# Fitting a minibinder to an MmcQ-like protein

The site on this bacterial MmcQ-like protein poses a mixed chemical problem. Aromatic rings and methionines share the surface with positively charged lysines and an arginine, so a binder must cover greasy patches without stranding polar groups away from water.

Here a 63-residue minibinder is mutated by a script, and each candidate is built from the running best and compared with it. All structures and binding outcomes come from computation, not measurement.

Target sequence: MDRAGVGKVCLALPGVTLDHPFGEDHDTYKVGGKMFAMVGGHGGVSFKVSDIAYEVLTDTGRAAPAPYMARAKWVHLSDPADWPDDELAEHLATAHGLVAGKLTRKARAELGLS

Starting binder: QIVREMRFPGGTLYVDENNELYMRLDDVDDGVPERVPDVDVPNLLSLSDEELAALFREFIARL

Computed backbone of the complex, before any changes:
Amino acid sequence: MDRAGVGKVCLALPGVTLDHPFGEDHDTYKVGGKMFAMVGGHGGVSFKVSDIAYEVLTDTGRAAPAPYMARAKWVHLSDPADWPDDELAEHLATAHGLVAGKLTRKARAELGLS
Amino acid sequence: QIVREMRFPGGTLYVDENNELYMRLDDVDDGVPERVPDVDVPNLLSLSDEELAALFREFIARL
Repeated sequence: MDRAGVGKVCLALPGVTLDHPFGEDHDTYKVGGKMFAMVGGHGGVSFKVSDIAYEVLTDTGRAAPAPYMARAKWVHLSDPADWPDDELAEHLATAHGLVAGKLTRKARAELGLS
Repeated sequence: QIVREMRFPGGTLYVDENNELYMRLDDVDDGVPERVPDVDVPNLLSLSDEELAALFREFIARL
């Protein structure tokens, strides 16, 4: 999928907002005010993963550690079209779930999450 | 120890006592300052605010 495809998948998830804190050429997808995915100015995508997925994806070379967010367990794809669309969509949904799961009870209630 | 800190839209730059540069992005769950590699500036404390802003923009361009 491309930049528009990533946006379509992310915005279909519950409680998602699009923001541009780094400028209009960077799409930042948030849930409850926290980032879970971003499309950079060169069309690459970065997203939150579990500790295990981080090690598997970076050890196999399927994704790189995300710049400046590697310790927070984010990975980066230079070209999201290199991944099967269904696989990337599952990872974006998982990223959303990882971040939403750490929101406060008040924030989840306000967004209709549990 | 952090000896200089500068806030930007979307994140913060930090300089430590060892002339190392760190960056933390806003709104990242479990986010911590991460060392920015390959910064070729011999004295980060001598940079103006405008020069730090230029570095921040370079780093953001890599996202």

Mutations are always in the binder, and target residues are labelled as such.

## Candidate 1: Pro34, Tyr59 and Met62

Proline goes in place of Glu34, tyrosine in place of Phe59 and methionine in place of Arg62. Glu34 lies along the target from Tyr68 to Arg71, hydrogen-bonding to its backbone at Ala70 and Arg71. Phe59 rests on target Tyr68, which Arg62 grazes.

The binder with these mutations is predicted to underperform the running best. All three new residues touch target Tyr68, but proline cannot supply glutamate's hydrogen bonds, a plausible cost.

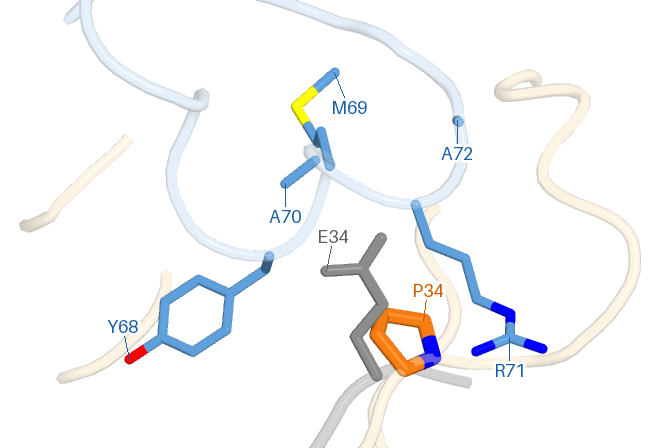
Proline (orange) in place of Glu34 (gray), with target Tyr68 through Ala72 in blue. Each close-up shows one of several predicted models, with close polar atoms joined by dashes; the discussion ignores those that don't recur across predictions.

## Candidate 2: Glu27 and Asp61

This candidate has glutamate in place of Asp27 and aspartate in place of Ala61. Asp27 forms a salt bridge with target Lys30 and pairs backbones with target Met35, while Ala61 brushes target His42.

The way I see it, the pair is a predicted loss for binding. Glu27 keeps those bonds but sits near target Asp19, and Asp61 lies near target Asp25. Repulsion between like charges may be responsible.

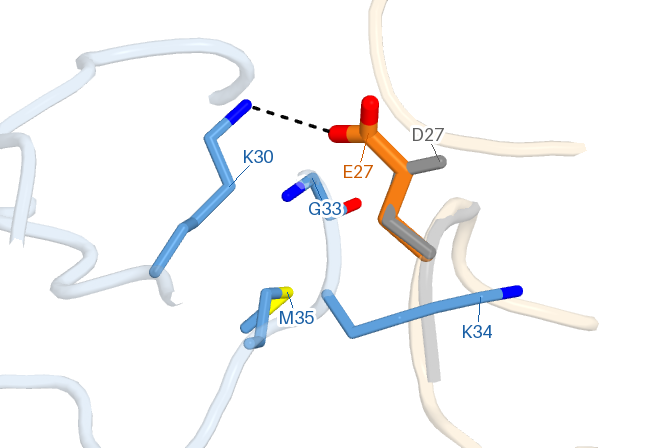
Glutamate in place of Asp27, beside target Lys30, Gly33, Lys34 and Met35.

## Candidate 3: Asp33, Phe34 and Tyr63

Aspartate goes in place of Pro33, phenylalanine in place of Glu34 and tyrosine in place of Leu63. Pro33 skims target Arg71, Glu34 holds the nearby backbone, and Leu63 nestles against target Phe22, Met38 and Tyr68.

The computed affinity conferred by this trio trails far behind that of the running best. No reliable bound arrangement emerges, so contacts cannot explain the drop.

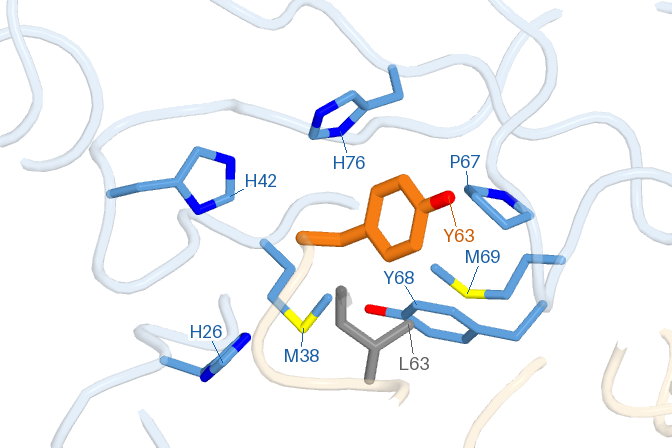
Tyrosine in place of Leu63, near target His26, Met38, Pro67 and Tyr68.

## Candidate 4: Phe25, Ile34 and Ile59

Here phenylalanine stands in place of Leu25, and isoleucine in place of both Glu34 and Phe59. Leu25 touches target Phe22 and Met69, and the other two meet target Tyr68.

In terms of modelled binding, these mutations presumably make the binder inferior to the running best. Phe25 adds contact with target Tyr68, but Ile34 reaches only target Arg71. Losing glutamate's hydrogen bonds is again a suspect.

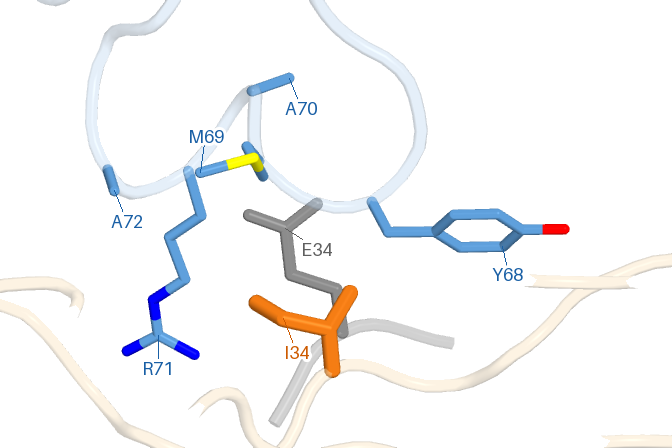
Isoleucine in place of Glu34, alongside target Tyr68 through Ala72.

## Candidate 5: Met31, Tyr36 and Trp63

Methionine goes in place of Gly31, tyrosine in place of Val36 and tryptophan in place of Leu63. Gly31 grazes target Ala72, while Val36 and Leu63 lean on target Tyr68.

The binder with these larger residues is expected to underperform the running best. Trp63 covers more of the target, but binder Asp29 trades its salt bridge from target Lys102 to Lys34, and binder Val28 leaves target Met69. The added bulk may displace their loop.

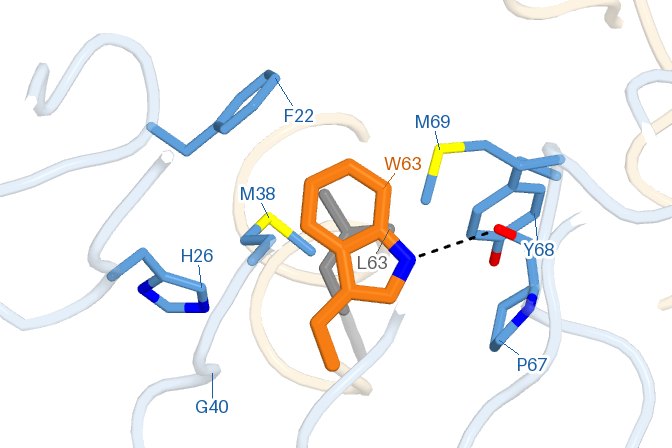
Tryptophan in place of Leu63, among target Phe22, His26, Met38 and Tyr68.

## Candidate 6: Asn33 and Gln62

This candidate has asparagine in place of Pro33 and glutamine in place of Arg62. Pro33 only brushes target Arg71, as Arg62 does target Pro67 and Tyr68.

As I read the prediction, this is a non-event for binding, and the starting design stays. Asn33's backbone hydrogen-bonds to target Arg71, and Gln62 bonds to target Tyr68. Packing lost elsewhere may cancel these gains.

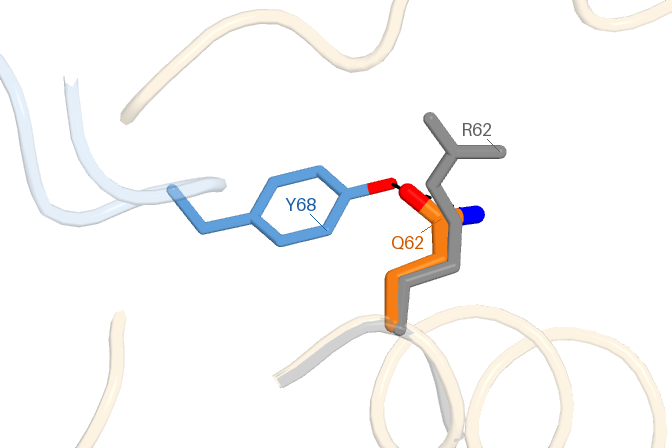
Glutamine in place of Arg62, next to target Tyr68.

## Candidate 7: Ala10, Phe60 and Arg63

Alanine goes in place of Gly10, phenylalanine in place of Ile60 and arginine in place of Leu63. Gly10 skims target Phe22, against which Ile60 and Leu63 both sit.

The predicted affinity with these mutations trails that of the running best. The binder cannot be placed with confidence, leaving the cause open, though arginine seems an awkward substitute in greasy surroundings.

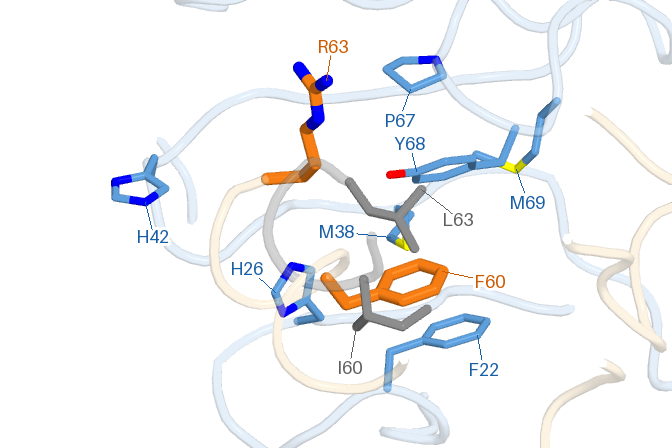
Arginine in place of Leu63 and phenylalanine in place of Ile60, near target Phe22, His26, Met38 and Tyr68.

## Candidate 8: Trp30 and Glu63

Tryptophan stands in place of Asp30, which forms salt bridges with target Lys48 and Lys102. Glutamate stands in place of Leu63, the neighbour of target Phe22, Met38 and Tyr68.

For binding the target, the pair is predicted to leave the binder inferior to the running best. Trp30 merely rests on target Lys102. Glu63 pairs backbones with target Gly41 and touches target Pro67, but abandons leucine's hydrophobic partners, probably a poor trade.

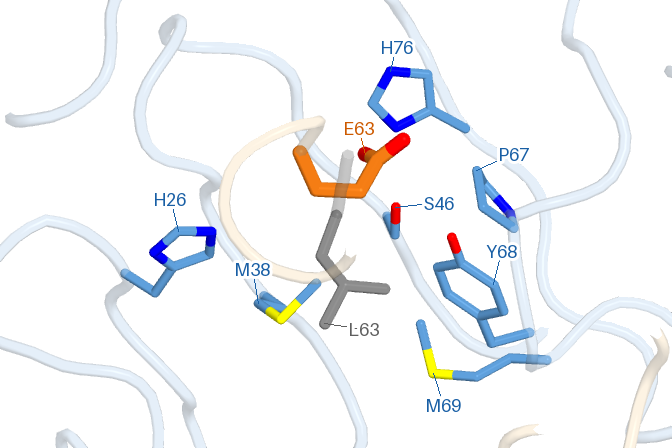
Glutamate in place of Leu63, near target Met38, Pro67 and Tyr68.

## Candidate 9: Pro28 and Ala60

Proline goes in place of Val28 and alanine in place of Ile60. Val28 touches target Met69, while Ile60 meets target Phe22 and hydrogen-bonds through its backbone to target His26.

The binder with this pair underperforms the running best in the prediction. Pro28 additionally reaches target Ala72 and Trp74, but Ala60 loses the hydrogen bond and binder Asp27 loses its salt bridge and backbone pairing. Those polar losses may outweigh the new packing.

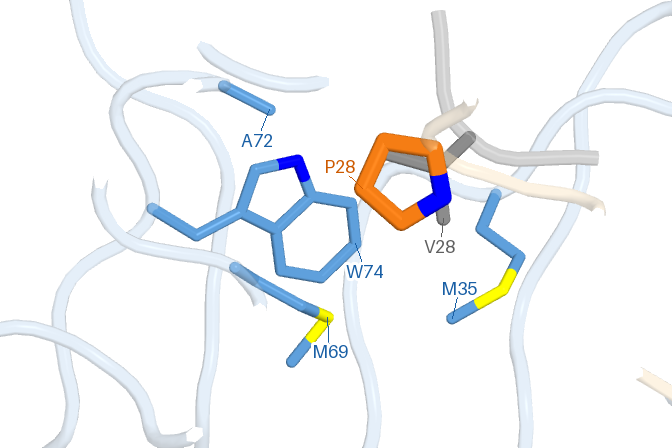
Proline in place of Val28, among target Met35, Met69, Ala72 and Trp74.

## Candidate 10: Met27, Asn30 and Phe34

This candidate puts methionine in place of Asp27, asparagine in place of Asp30 and phenylalanine in place of Glu34. The aspartates pair with target lysines, and the glutamate bonds to target backbone.

To my eye, this is a large predicted loss for binding. There is no trustworthy complex to inspect, but removing three negative charges plausibly weakens attraction to a lysine-rich surface.

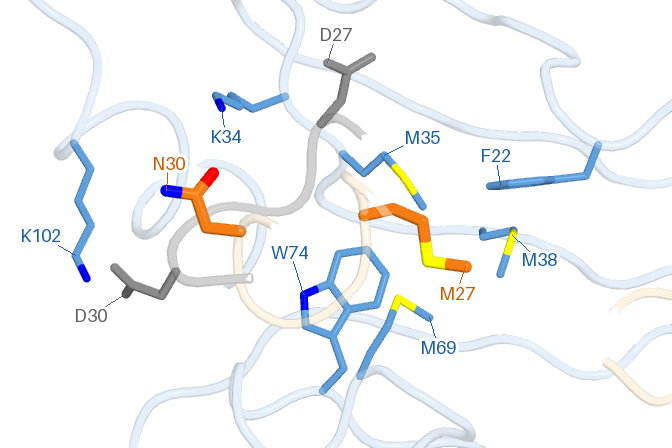
Methionine in place of Asp27 and asparagine in place of Asp30, overlaid on the earlier design's pose near target Lys34, Met35 and Lys102.

## Candidate 11: Gly1 and Ile59

Glycine goes in place of Gln1, which has no lasting target contact, and isoleucine in place of Phe59, which rests on target Tyr68.

The computed affinity conferred by the pair exceeds that of the running best, and both mutations carry forward. Ile59 keeps the packing and adds a hydrogen bond from its backbone to target Tyr68. A smaller side chain may let the binder's helix settle better, though neither mutation is tested alone.

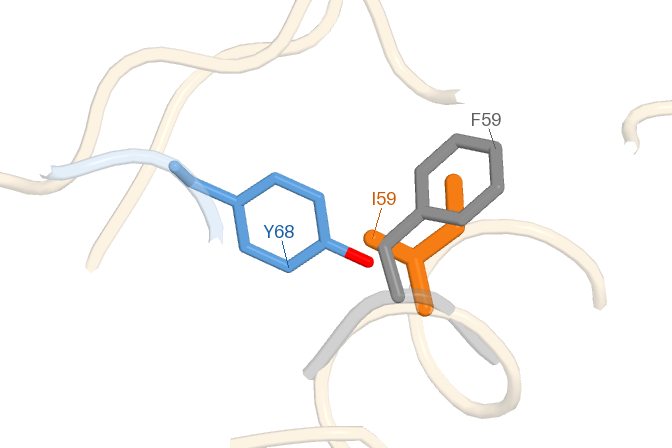
Isoleucine in place of Phe59, beside target Tyr68.

## Candidate 12: Glu29 and Lys34

Glutamate stands in place of Asp29 and lysine in place of Glu34. Asp29 forms a salt bridge with target Lys102, and Glu34 bonds to the backbone of target Ala70 and Arg71.

In terms of predicted binding, these mutations make the binder far inferior to the running best. Glu29 loses the salt bridge, and Lys34 only grazes target Tyr68. Lysine's charged tip cannot accept hydrogen bonds, and target Arg71 may also repel it.

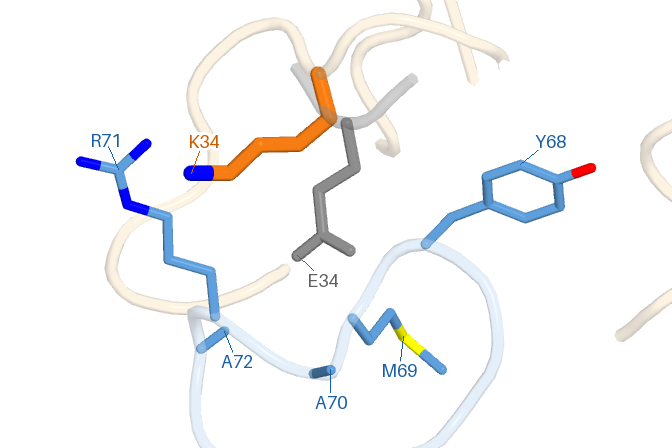
Lysine in place of Glu34, alongside target Tyr68 through Ala72.

## Candidate 13: Gly30 and Tyr36

Glycine goes in place of Asp30, now paired with target Lys102, and tyrosine in place of Val36, which touches target Tyr68.

The binder with these mutations is predicted to outbind the running best, so both are kept. Gly30 gives up the salt bridge, Tyr36 spans target Pro67 and Tyr68, and binder Asp38 gains a hydrogen bond to the latter. Either broader packing or a more flexible loop could be helping.

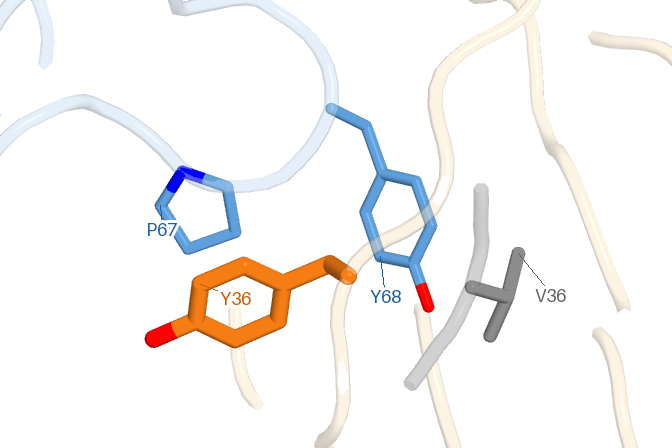
Tyrosine in place of Val36, beside target Pro67 and Tyr68.

## Candidate 14: Asp17 and Leu59

This candidate has aspartate in place of Glu17, which makes no persistent target contact, and leucine in place of Ile59, which sits against target Tyr68.

The way I see it, the pair is a large computed loss for binding. Leu59 scarcely reaches that tyrosine, binder Asp38 loses its bond to it, and Asp17 stays uninvolved. Leucine and isoleucine differ only in branching, so shape may matter here.

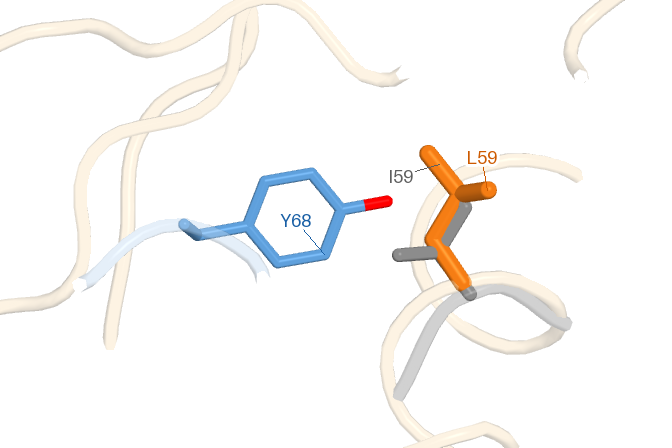
Leucine in place of Ile59, next to target Tyr68.

## Candidate 15: Val27, Phe36 and Leu59

Valine goes in place of Asp27, phenylalanine in place of Tyr36 and leucine in place of Ile59. Asp27 pairs with target Lys30, and the others contact target Tyr68.

The expected affinity falls far short of the running best's. The bound geometry is too uncertain to interpret, although valine cannot form aspartate's salt bridge.

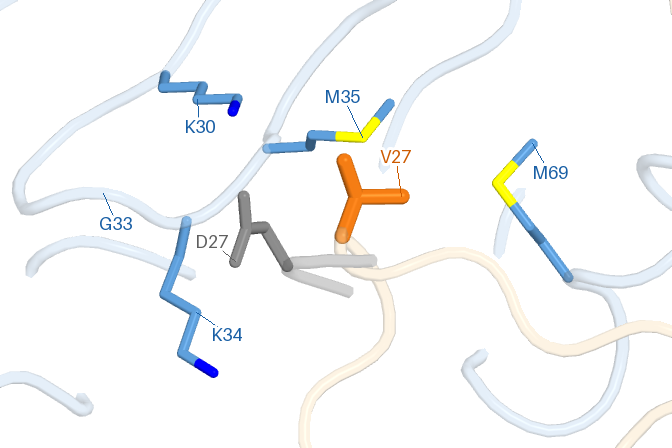
Valine in place of Asp27, overlaid on the earlier design's pose near target Lys30, Gly33 and Met35.

## Candidate 16: Tyr33, Trp36 and Leu59

Tyrosine stands in place of Pro33, tryptophan in place of Tyr36 and leucine in place of Ile59. Pro33 brushes target Arg71, Tyr36 covers target Pro67 and Tyr68, and Ile59 shares that tyrosine.

In modelled binding, the trio leaves the binder far inferior to the running best. Tyr33's backbone bonds to target Arg71, but Trp36 loses target Pro67, Leu59 makes only glancing contact, and binder Glu34 lets go of target Ala70. A poorer fit along this stretch seems likely.

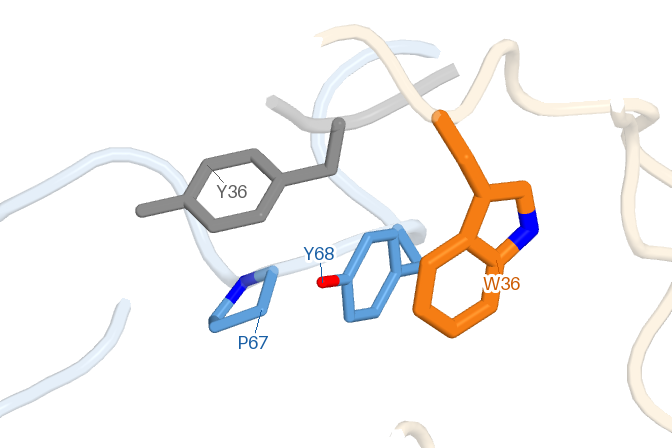
Tryptophan in place of Tyr36, beside target Pro67 and Tyr68.

## Candidate 17: Glu9 and Phe44

Glutamate goes in place of Pro9, which skims target Pro21 and Phe22, and phenylalanine in place of Leu44, which has no stable target contact.

The binder with this pair is computed to underperform the running best. Glu9 only brushes target Pro21, and Phe44 gains no partner, so their own contacts explain little. Binder Asp38 loses its bond to target Tyr68, suggesting an indirect effect.

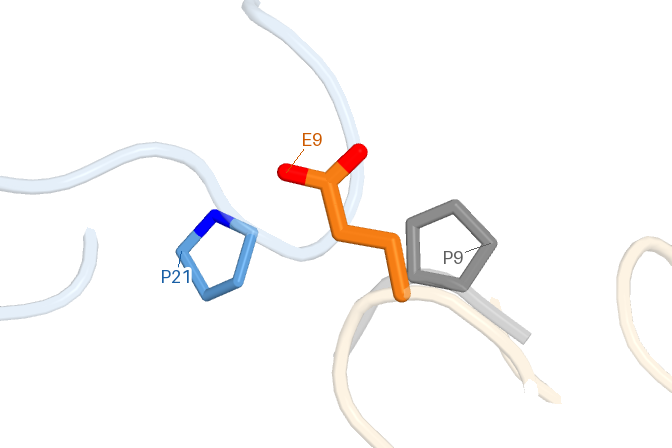
Glutamate in place of Pro9, near target Pro21.

## Candidate 18: Glu9, Val36 and Leu59

This candidate combines glutamate in place of Pro9, valine in place of Tyr36 and leucine in place of Ile59. Pro9 grazes target Pro21 and Phe22, while the others lean on target Tyr68.

As I see it, the combination is a predicted gain for binding, and it becomes the running best. Glu9 settles against target Pro21, and Leu59's backbone hydrogen-bonds to target Tyr68, which binder Leu25, Val36 and Arg62 also contact. Every earlier Leu59 candidate has an aromatic residue at position 36, so leucine may need the smaller valine there, though this remains an inference.

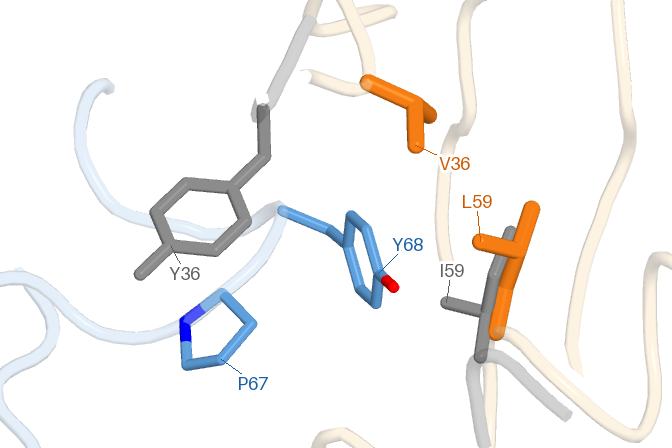
Valine in place of Tyr36 and leucine in place of Ile59, beside target Pro67 and Tyr68.

## Candidate 19: Tyr9 and Asn10

Tyrosine goes in place of Glu9, which rests on target Pro21, and asparagine in place of Gly10, which skims target Pro21 and Phe22.

The predicted affinity conferred by the pair trails that of the running best. Tyr9 keeps the proline contact, while Asn10 meets both target residues and bonds to the proline's backbone. These contacts do not explain the loss; perhaps the loop needs glycine's flexibility.

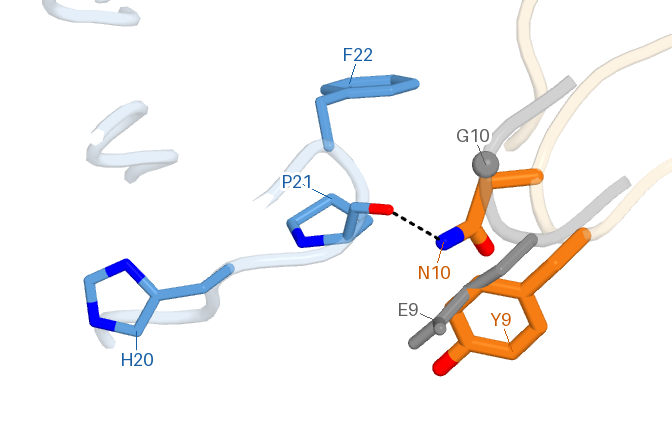
Asparagine in place of Gly10 and tyrosine in place of Glu9, near target His20, Pro21 and Phe22.

## What this target wants from a binder

Candidate 18 is the overall best, with a confidently modelled interface and far better predicted binding than the start. It carries Gly1, Glu9, Gly30 and Leu59, with the original Val36 restored.

Final binder: GIVREMRFEGGTLYVDENNELYMRLDDVDGGVPERVPDVDVPNLLSLSDEELAALFRELIARL

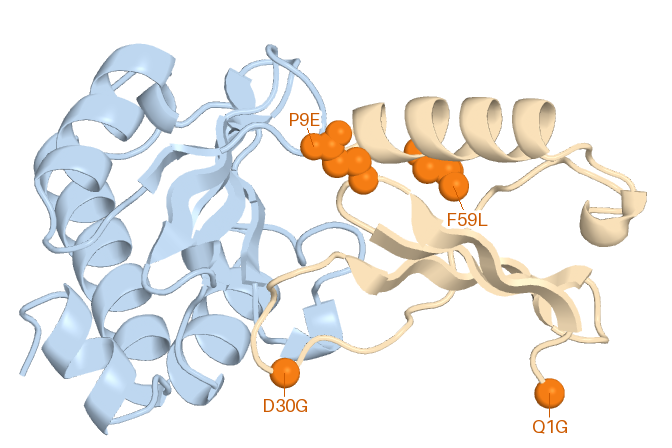
The final complex, with the target pale blue, the binder pale orange and side chains that differ from the start as orange spheres.

The predictions favor surrounding target Tyr68 with nonaromatic hydrophobic side chains, here binder Met23, Leu25, Val36 and Leu63, supported by Arg62 and the backbone of Leu59. Binder Leu25, Ile60 and Leu63 also cover target Phe22. Binder positions 36 and 59 seem best chosen together: isoleucine at 59 works with valine or tyrosine, while leucine succeeds only alongside valine.

They also favor precisely placed acids: binder Asp27 against target Lys30, and binder Glu34 against the backbone of target Ala70 and Arg71. The acid at binder position 30 appears dispensable.

Because mutations always come in groups, the cautions are tentative. The predictions discourage replacing binder Gly10, Asp27, Glu34 or Leu63, putting acids beside the target's own aspartates, and adding bulk simply to touch more surface.